Designing a nanobody against a DUF6950 domain-containing protein

The target is a DUF6950 domain-containing protein from unclassified Caudoviricetes.

Target sequence: MSRLPDWHSRFVAFIDEMRRTPFQWGNDCGPAFAGRCITVLTGEPNPAEKYIGAYTTRAGAIRAMKEAGFTDLKQAVISFLGEPSHPSMGFTGDIACIPNNSPLGYSLGIVNGERIFFRRPDGIGTLGLLDADSVFKI

Starting nanobody, numbered sequentially along the chain: EVQLVESGGGLVQAGGSLGLSCSASGLTFKIFFMGWYRQAPGKQREFVARITFKGIIFYADTVKGRFTISRDNAKNTVYLQMNSLKPEDTAVYYCSSRVNPGNDYWGQGTLVTVSS

Structure prediction before any mutation:
Amino acid sequence: MSRLPDWHSRFVAFIDEMRRTPFQWGNDCGPAFAGRCITVLTGEPNPAEKYIGAYTTRAGAIRAMKEAGFTDLKQAVISFLGEPSHPSMGFTGDIACIPNNSPLGYSLGIVNGERIFFRRPDGIGTLGLLDADSVFKI
Amino acid sequence: EVQLVESGGGLVQAGGSLGLSCSASGLTFKIFFMGWYRQAPGKQREFVARITFKGIIFYADTVKGRFTISRDNAKNTVYLQMNSLKPEDTAVYYCSSRVNPGNDYWGQGTLVTVSS
Repeated sequence: MSRLPDWHSRFVAFIDEMRRTPFQWGNDCGPAFAGRCITVLTGEPNPAEKYIGAYTTRAGAIRAMKEAGFTDLKQAVISFLGEPSHPSMGFTGDIACIPNNSPLGYSLGIVNGERIFFRRPDGIGTLGLLDADSVFKI
Repeated sequence: EVQLVESGGGLVQAGGSLGLSCSASGLTFKIFFMGWYRQAPGKQREFVARITFKGIIFYADTVKGRFTISRDNAKNTVYLQMNSLKPEDTAVYYCSSRVNPGNDYWGQGTLVTVSS
């Protein structure tokens, strides 16, 4: 997997879009989110394209993931990217996995330096990089 | 040390076919996916195809229906069958692999030239 030479400017634009766009379940949660990050950094086709806009609610997101055969969101991302690394290996643009109490088991965030930015239905959250469960290298 | 070695590149006329292969050696861990990228002169390297160890396949839109990726896990080898070749397919083709967890490896490349 190879980042585009201009990946950093593409990443900055993606972060700006994320800040300005209202939360949408089909874009900002689930395997479609990780796939969007892959496309932004690498120009590769989104491996989760079929999930983009496939659900508009939390219940719909949970149903879609279970119908695809995944037990949790981390397993869904593993199916595209392989096993994740320890958070200390995280680099700007990598996908962070953050455990939570939802039936999806995790939230996905974007590594930006020593912070992780993640979207929630009620706003934007941040976390220290080393407080994540794991990171997926892009 | 993991090493990837591509072979099968060469000169072919437009509309022709060519098969590439890539062998992996020096592995201490399971290969999660193997794939192909290409770089034409004066262009950025672009994705061509990927196959996971379970056989899940991804193609770039520009090659769908013309190229076929396959894999022999016992030999740690990936194949790219290229049919209906066009002059715009002319590039250096690179093999790539991901070894769990998250380490990517690259071959030296093999040149494919498609003449009109």

All structures and changes in binding described here are computed predictions, and none has been checked by experiment.

Problem 1. The first mutant is I56L/N100R. The binder's Ile56, in CDR2, has no steady partner, while Asn100, in CDR3, rests against target Glu83 and hydrogen-bonds to its backbone. How does the mutant compare with the start?

Solution. The pair is expected to help, and this becomes the running best. Leu56 now meets target Ser79, although Arg100 finds no lasting contact and the framework loses packing against target Met1 and Pro5. The leucine contact may outweigh those losses, but neither replacement is tested alone.

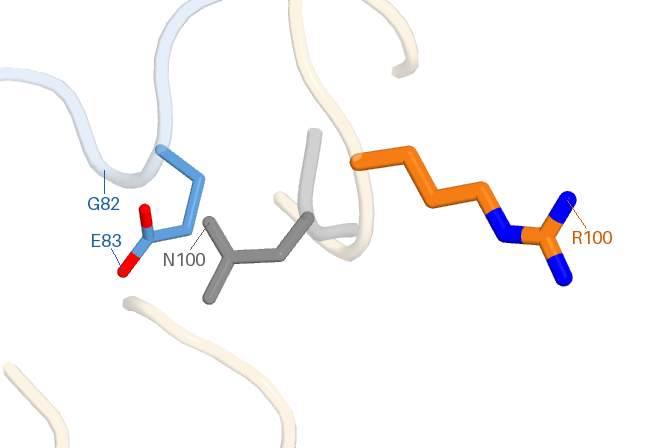
N100R is shown near target Gly82 and Glu83, with the old side chain gray, the new one orange and target residues blue. Here and below, any dashes link polar atoms that lie close in one sampled model; the description keeps to bonds found in a majority of the models.

Problem 2. The binder's Phe32, in CDR1, lies against target Ile78, Ser79, Leu81 and Gly82, and Phe58, in CDR2, against target Pro47. What does F32L/F58Y do?

Solution. It is expected to hurt badly, and the running best stands. No reliable complex emerges, so contacts cannot explain the loss. One possibility is that the hydroxyl of Tyr58 fits poorly beside the nonpolar proline.

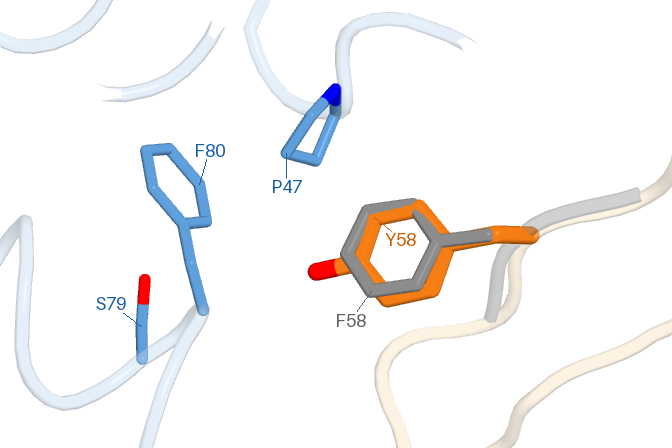
F58Y is laid onto the earlier pose beside target Pro47, Ser79 and Phe80.

Problem 3. The binder's Arg50, in CDR2, forms a salt bridge with target Glu44, and Arg98, in CDR3, hydrogen-bonds to the backbone of target Leu81 and Lys137. How does R50S/R98Q fare?

Solution. These replacements are expected to hurt greatly and are dropped. The mutant cannot be placed on the target with confidence. Shorter, neutral side chains probably serve an acid and backbone carbonyls less well, though either loss could dominate.

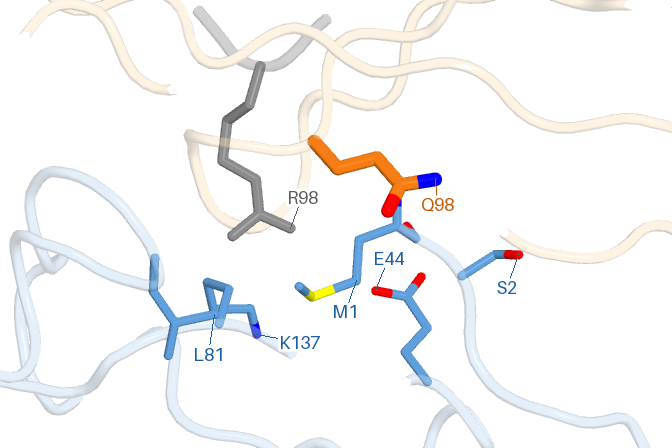
R98Q is overlaid on the earlier pose with target Met1, Ser2, Glu44, Leu81 and Lys137.

Problem 4. The binder's Phe32 covers target Ile78, Ser79, Leu81 and Gly82, and its CDR1 neighbour Phe33 also touches Leu81. What follows from F32L/F33W?

Solution. This mutant is expected to help greatly and becomes the running best, with I56L/N100R retained. The binder shifts: Leu32 only grazes the target, while Trp33 lies against target Phe80 and hydrogen-bonds to its backbone. Binder Arg50 and Thr52 also reach Phe80, and Lys54 meets target Phe70. Leu56 leaves target Ser79, and the bonds from Tyr37 to target Met1 and Arg98 to target Lys137 disappear. Tryptophan has a ring NH that phenylalanine lacks, which may anchor the new arrangement, while the smaller leucine may make room for it.

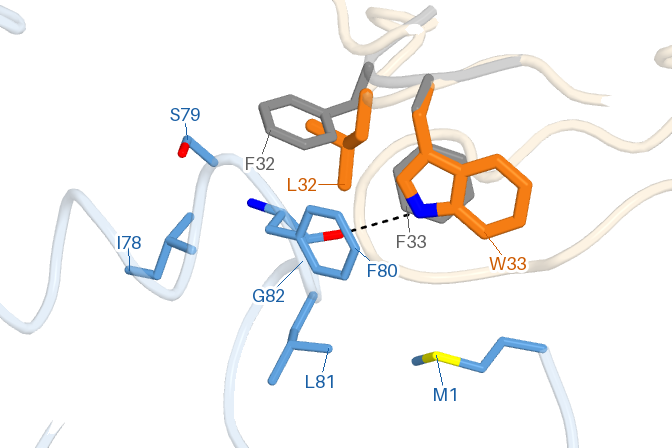
F32L/F33W is shown with the old binder laid onto the new pose, beside target Met1 and Ile78 through Gly82.

Problem 5. The binder's Leu32 skims target Ile78 through Gly82, and Arg100 now forms a salt bridge with target Glu83. What is the effect of L32T/R100H?

Solution. It is expected to hurt severely and is set aside. In a shifted pose, Thr32 sits against target Gly82, His100 only brushes target Glu83 and Pro84, and Trp33 trades target Phe80 for Met1. Mostly neutral histidine is probably a poor substitute in the salt bridge, and branched, polar threonine may unsettle CDR1.

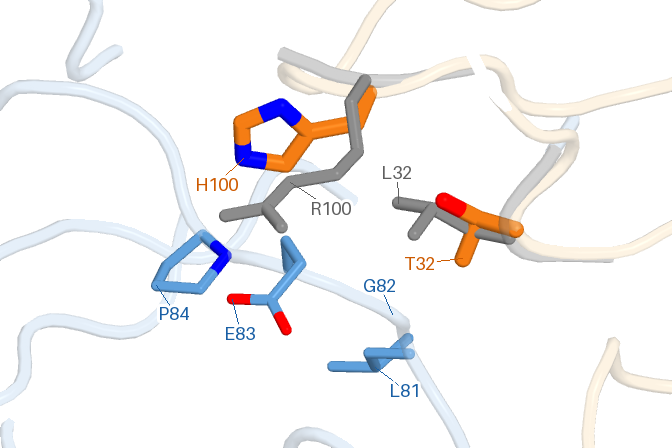
L32T/R100H appears with the old binder laid onto the new pose, near target Leu81, Gly82, Glu83 and Pro84.

Problem 6. The binder's Thr52, in CDR2, touches target Phe80. Pro101, in CDR3, rests on target Glu83, and their backbones share a hydrogen bond. Where does T52I/P101L lead?

Solution. Predicted binding is about the same, so the running best stays. Ile52 keeps the Phe80 contact. Leu101 hardly reaches Glu83, but binder Arg100 takes over the backbone bond. Leu32 gains packing on target Phe80 and Arg100 on target Ile78, while Lys54 leaves target Phe70, so gains and losses plausibly cancel.

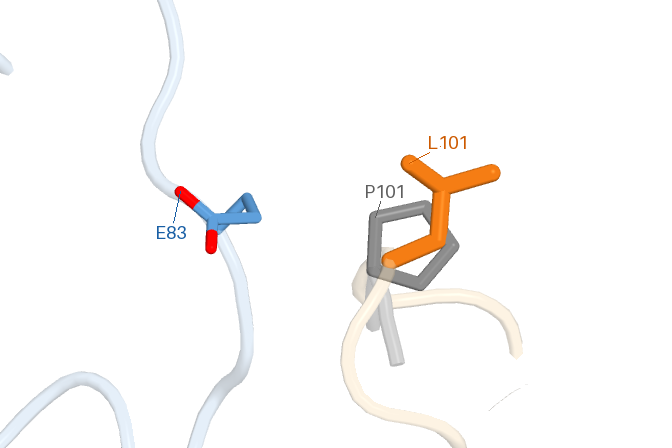
P101L is shown beside target Glu83.

Problem 7. Consider K54L/R100N. The binder's Lys54, in CDR2, leans on target Phe70, and Arg100 pairs with target Glu83. Which way does predicted binding move?

Solution. The change is expected to hurt and is not kept. Leu54 still meets Phe70, but Asn100 makes only faint contact with target Gly82 and Glu83. The missing salt bridge is a likely cause, although Leu54 may contribute.

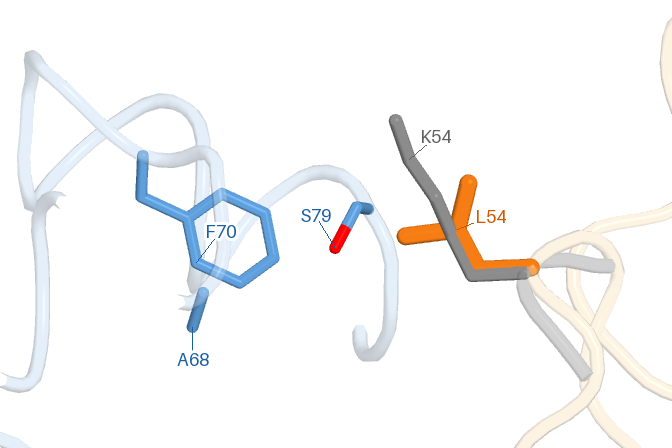
K54L is shown with target Ala68, Phe70 and Ser79.

Problem 8. The binder's Phe58 now spans target Pro45, Pro47 and Glu49, and Asp104, in CDR3, hydrogen-bonds to the backbone of target Met1. What about F58I/D104G?

Solution. Expected to hurt heavily, this mutant is discarded. Its placement is too uncertain to read contacts from. Isoleucine lacks the flat ring that tends to suit prolines, and glycine has no side chain to bond with Met1, so either could be responsible.

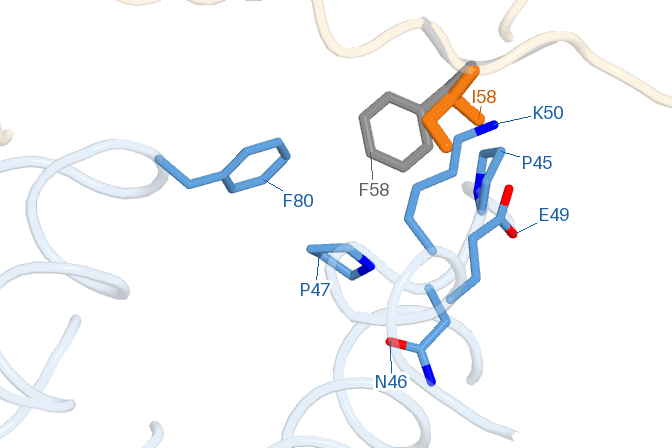
F58I is laid onto the earlier pose among target Pro45, Asn46, Pro47, Glu49, Lys50 and Phe80.

Problem 9. The binder's Trp33 holds target Phe80 through packing and a backbone hydrogen bond, while Lys54 touches target Phe70. How does W33F/K54P compare?

Solution. The running best remains, because the pair is expected to hurt greatly. The binder moves, Phe33 settles against target Met1 and Leu81, and Pro54 has no stable partner. Binder Arg50 also leaves Phe80. Losing the indole NH may undo the arrangement, though proline could also distort CDR2.

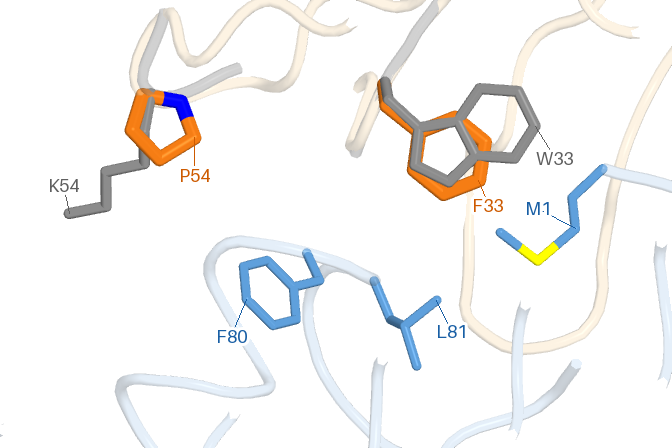
W33F/K54P is shown with the old binder laid onto the new pose, near target Met1, Phe80 and Leu81.

Problem 10. L32T/R100P replaces the binder's Leu32, lightly touching target Ile78 through Gly82, and Arg100, paired with target Glu83. What is the result?

Solution. It is expected to hurt sharply and is rejected. Thr32 contacts target Leu81 and Gly82, Pro100 scarcely meets Glu83, and Trp33 loses its hold on target Phe80. Both Thr32 mutants lose that hold, suggesting that threonine disturbs its neighbour, but both also lack the salt bridge.

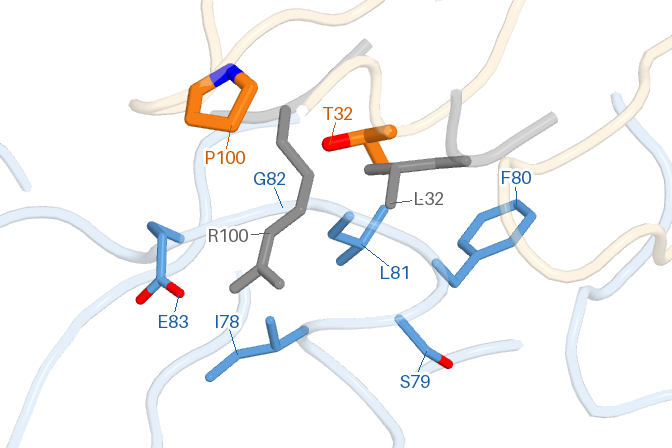
L32T/R100P is shown along target Ile78 through Glu83.

Problem 11. The binder's Trp33 and Pro101 lie against target Phe80 and Glu83 respectively, each bonding to its partner's backbone. What does W33I/P101G bring?

Solution. These replacements are expected to hurt by a wide margin, and neither is carried forward. Ile33 touches target Phe80 and Leu81 without a hydrogen bond, Gly101 makes only glancing contacts, and the binder shifts. Nonpolar bulk alone may be insufficient at position 33, and glycine may loosen CDR3.

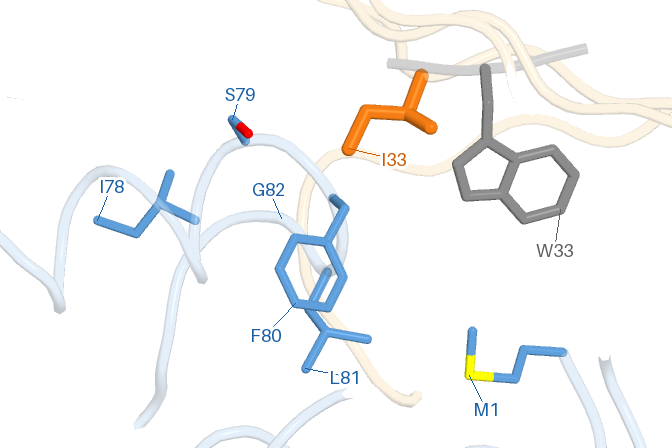
W33I is shown with target Met1 and Ile78 through Gly82.

Problem 12. Target Glu83 engages the binder's Arg100 through charge and Pro101 through packing and a backbone bond. How does R100E/P101L perform?

Solution. It is expected to hurt badly, leaving the running best in place. Glu100 bonds to Glu83 backbone to backbone, with no salt bridge, and Leu101 only brushes it. Since P101L is tolerated alongside T52I, the likelier cause is putting one acid beside another.

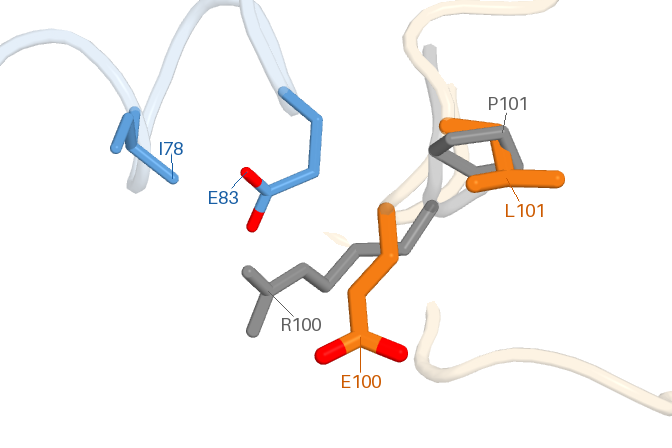
R100E/P101L is shown next to target Glu83.

Problem 13. The binder's Phe58 covers target Pro45, Pro47 and Glu49, while Arg98 lies along target Leu81 and bonds to its backbone. What happens with F58Y/R98H?

Solution. This combination is expected to hurt severely and is dropped. There is no dependable structure to explain why. Both Tyr58 mutants fare poorly, which casts suspicion on the hydroxyl, but His98 may also be too short to replace arginine.

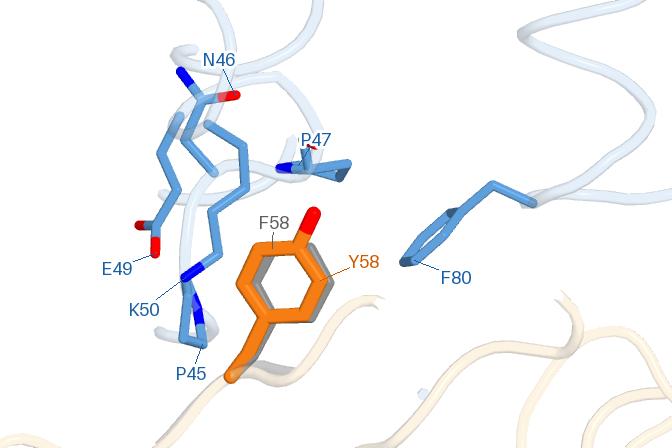
F58Y is overlaid on the earlier pose with target Pro45, Asn46, Pro47, Glu49, Lys50 and Phe80.

Problem 14. With the binder's Leu32 grazing target Ile78 through Gly82 and Trp33 bonded to target Phe80, what does L32F/W33L do?

Solution. The pair is expected to hurt greatly and is not adopted. The pose changes, putting Phe32 against target Gly82 and Glu83 and Leu33 against target Leu81. Binder Arg50 and Lys54 lose target Phe80 and Phe70 respectively. Every mutant that removes Trp33 shifts and fares much worse, which supports an anchoring role, although each carries a second replacement.

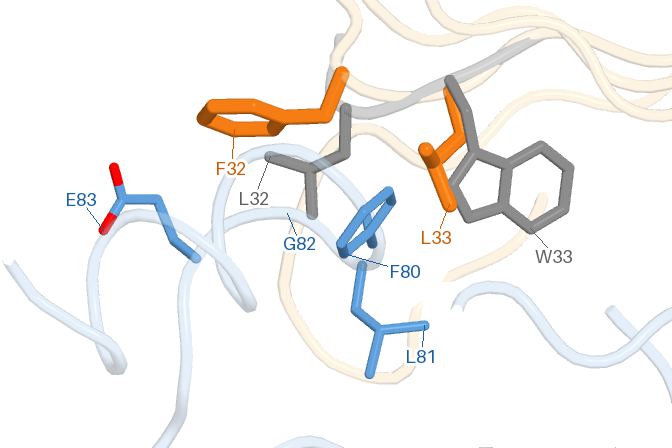
L32F/W33L appears with the old binder laid onto the new pose, beside target Phe80 through Glu83.

Problem 15. The binder's Tyr59, in CDR2, just reaches target Pro45, and Arg98 contacts target Leu81 and bonds to its backbone. How does Y59W/R98H turn out?

Solution. It is expected to hurt heavily, and the running best is unchanged. No trustworthy complex is available to interpret. The same is true of every mutant lacking Arg98, which suggests that its reach and hydrogen bonding matter, without clearing the bulkier Trp59.

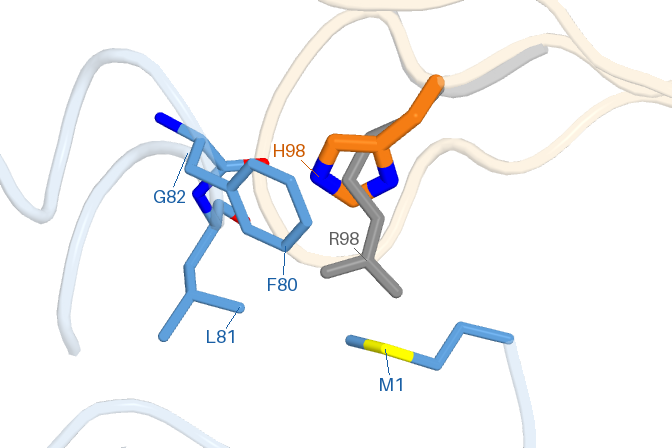
R98H is laid onto the earlier pose near target Met1, Phe80, Leu81 and Gly82.

The best design overall is the mutant of Problem 4, which carries F32L/F33W/I56L/N100R and is predicted to bind far better than the start.

Final sequence: EVQLVESGGGLVQAGGSLGLSCSASGLTFKILWMGWYRQAPGKQREFVARITFKGLIFYADTVKGRFTISRDNAKNTVYLQMNSLKPEDTAVYYCSSRVRPGNDYWGQGTLVTVSS

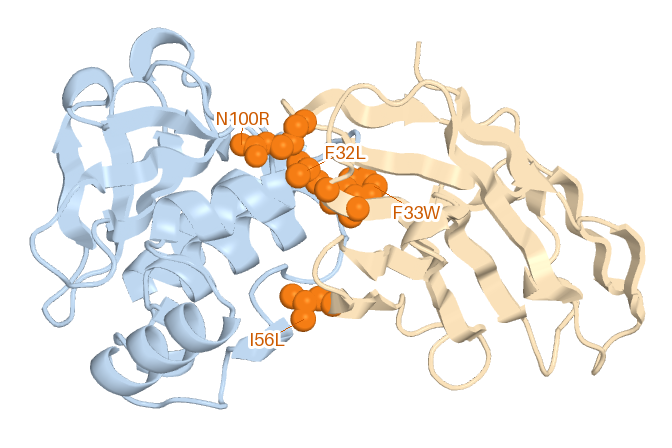
The whole final complex is shown with the target pale blue, the binder pale orange and the side chains that differ from the start as orange spheres.

The predictions favor a binder that surrounds target Phe80, with tryptophan at position 33 to pack and donate a hydrogen bond, leucine beside it at 32, and threonine or isoleucine at 52. They favor arginines at binder positions 50 and 100 to pair with target Glu44 and Glu83, and another at 98 to reach the backbone of target Leu81. Phenylalanine at 58 covers the target's Pro45 and Pro47. Further support comes from binder Tyr37 and Phe47 at target Glu44, Lys54 at target Phe70, Pro101 at target Glu83 and Asp104 at target Met1.

Because the replacements all come in pairs, what to avoid at any one binder position is an inference. The predictions disfavor smaller residues at 33, threonine at 32, tyrosine or isoleucine at 58, and the loss of any of the three arginines, including a charge reversal opposite target Glu83.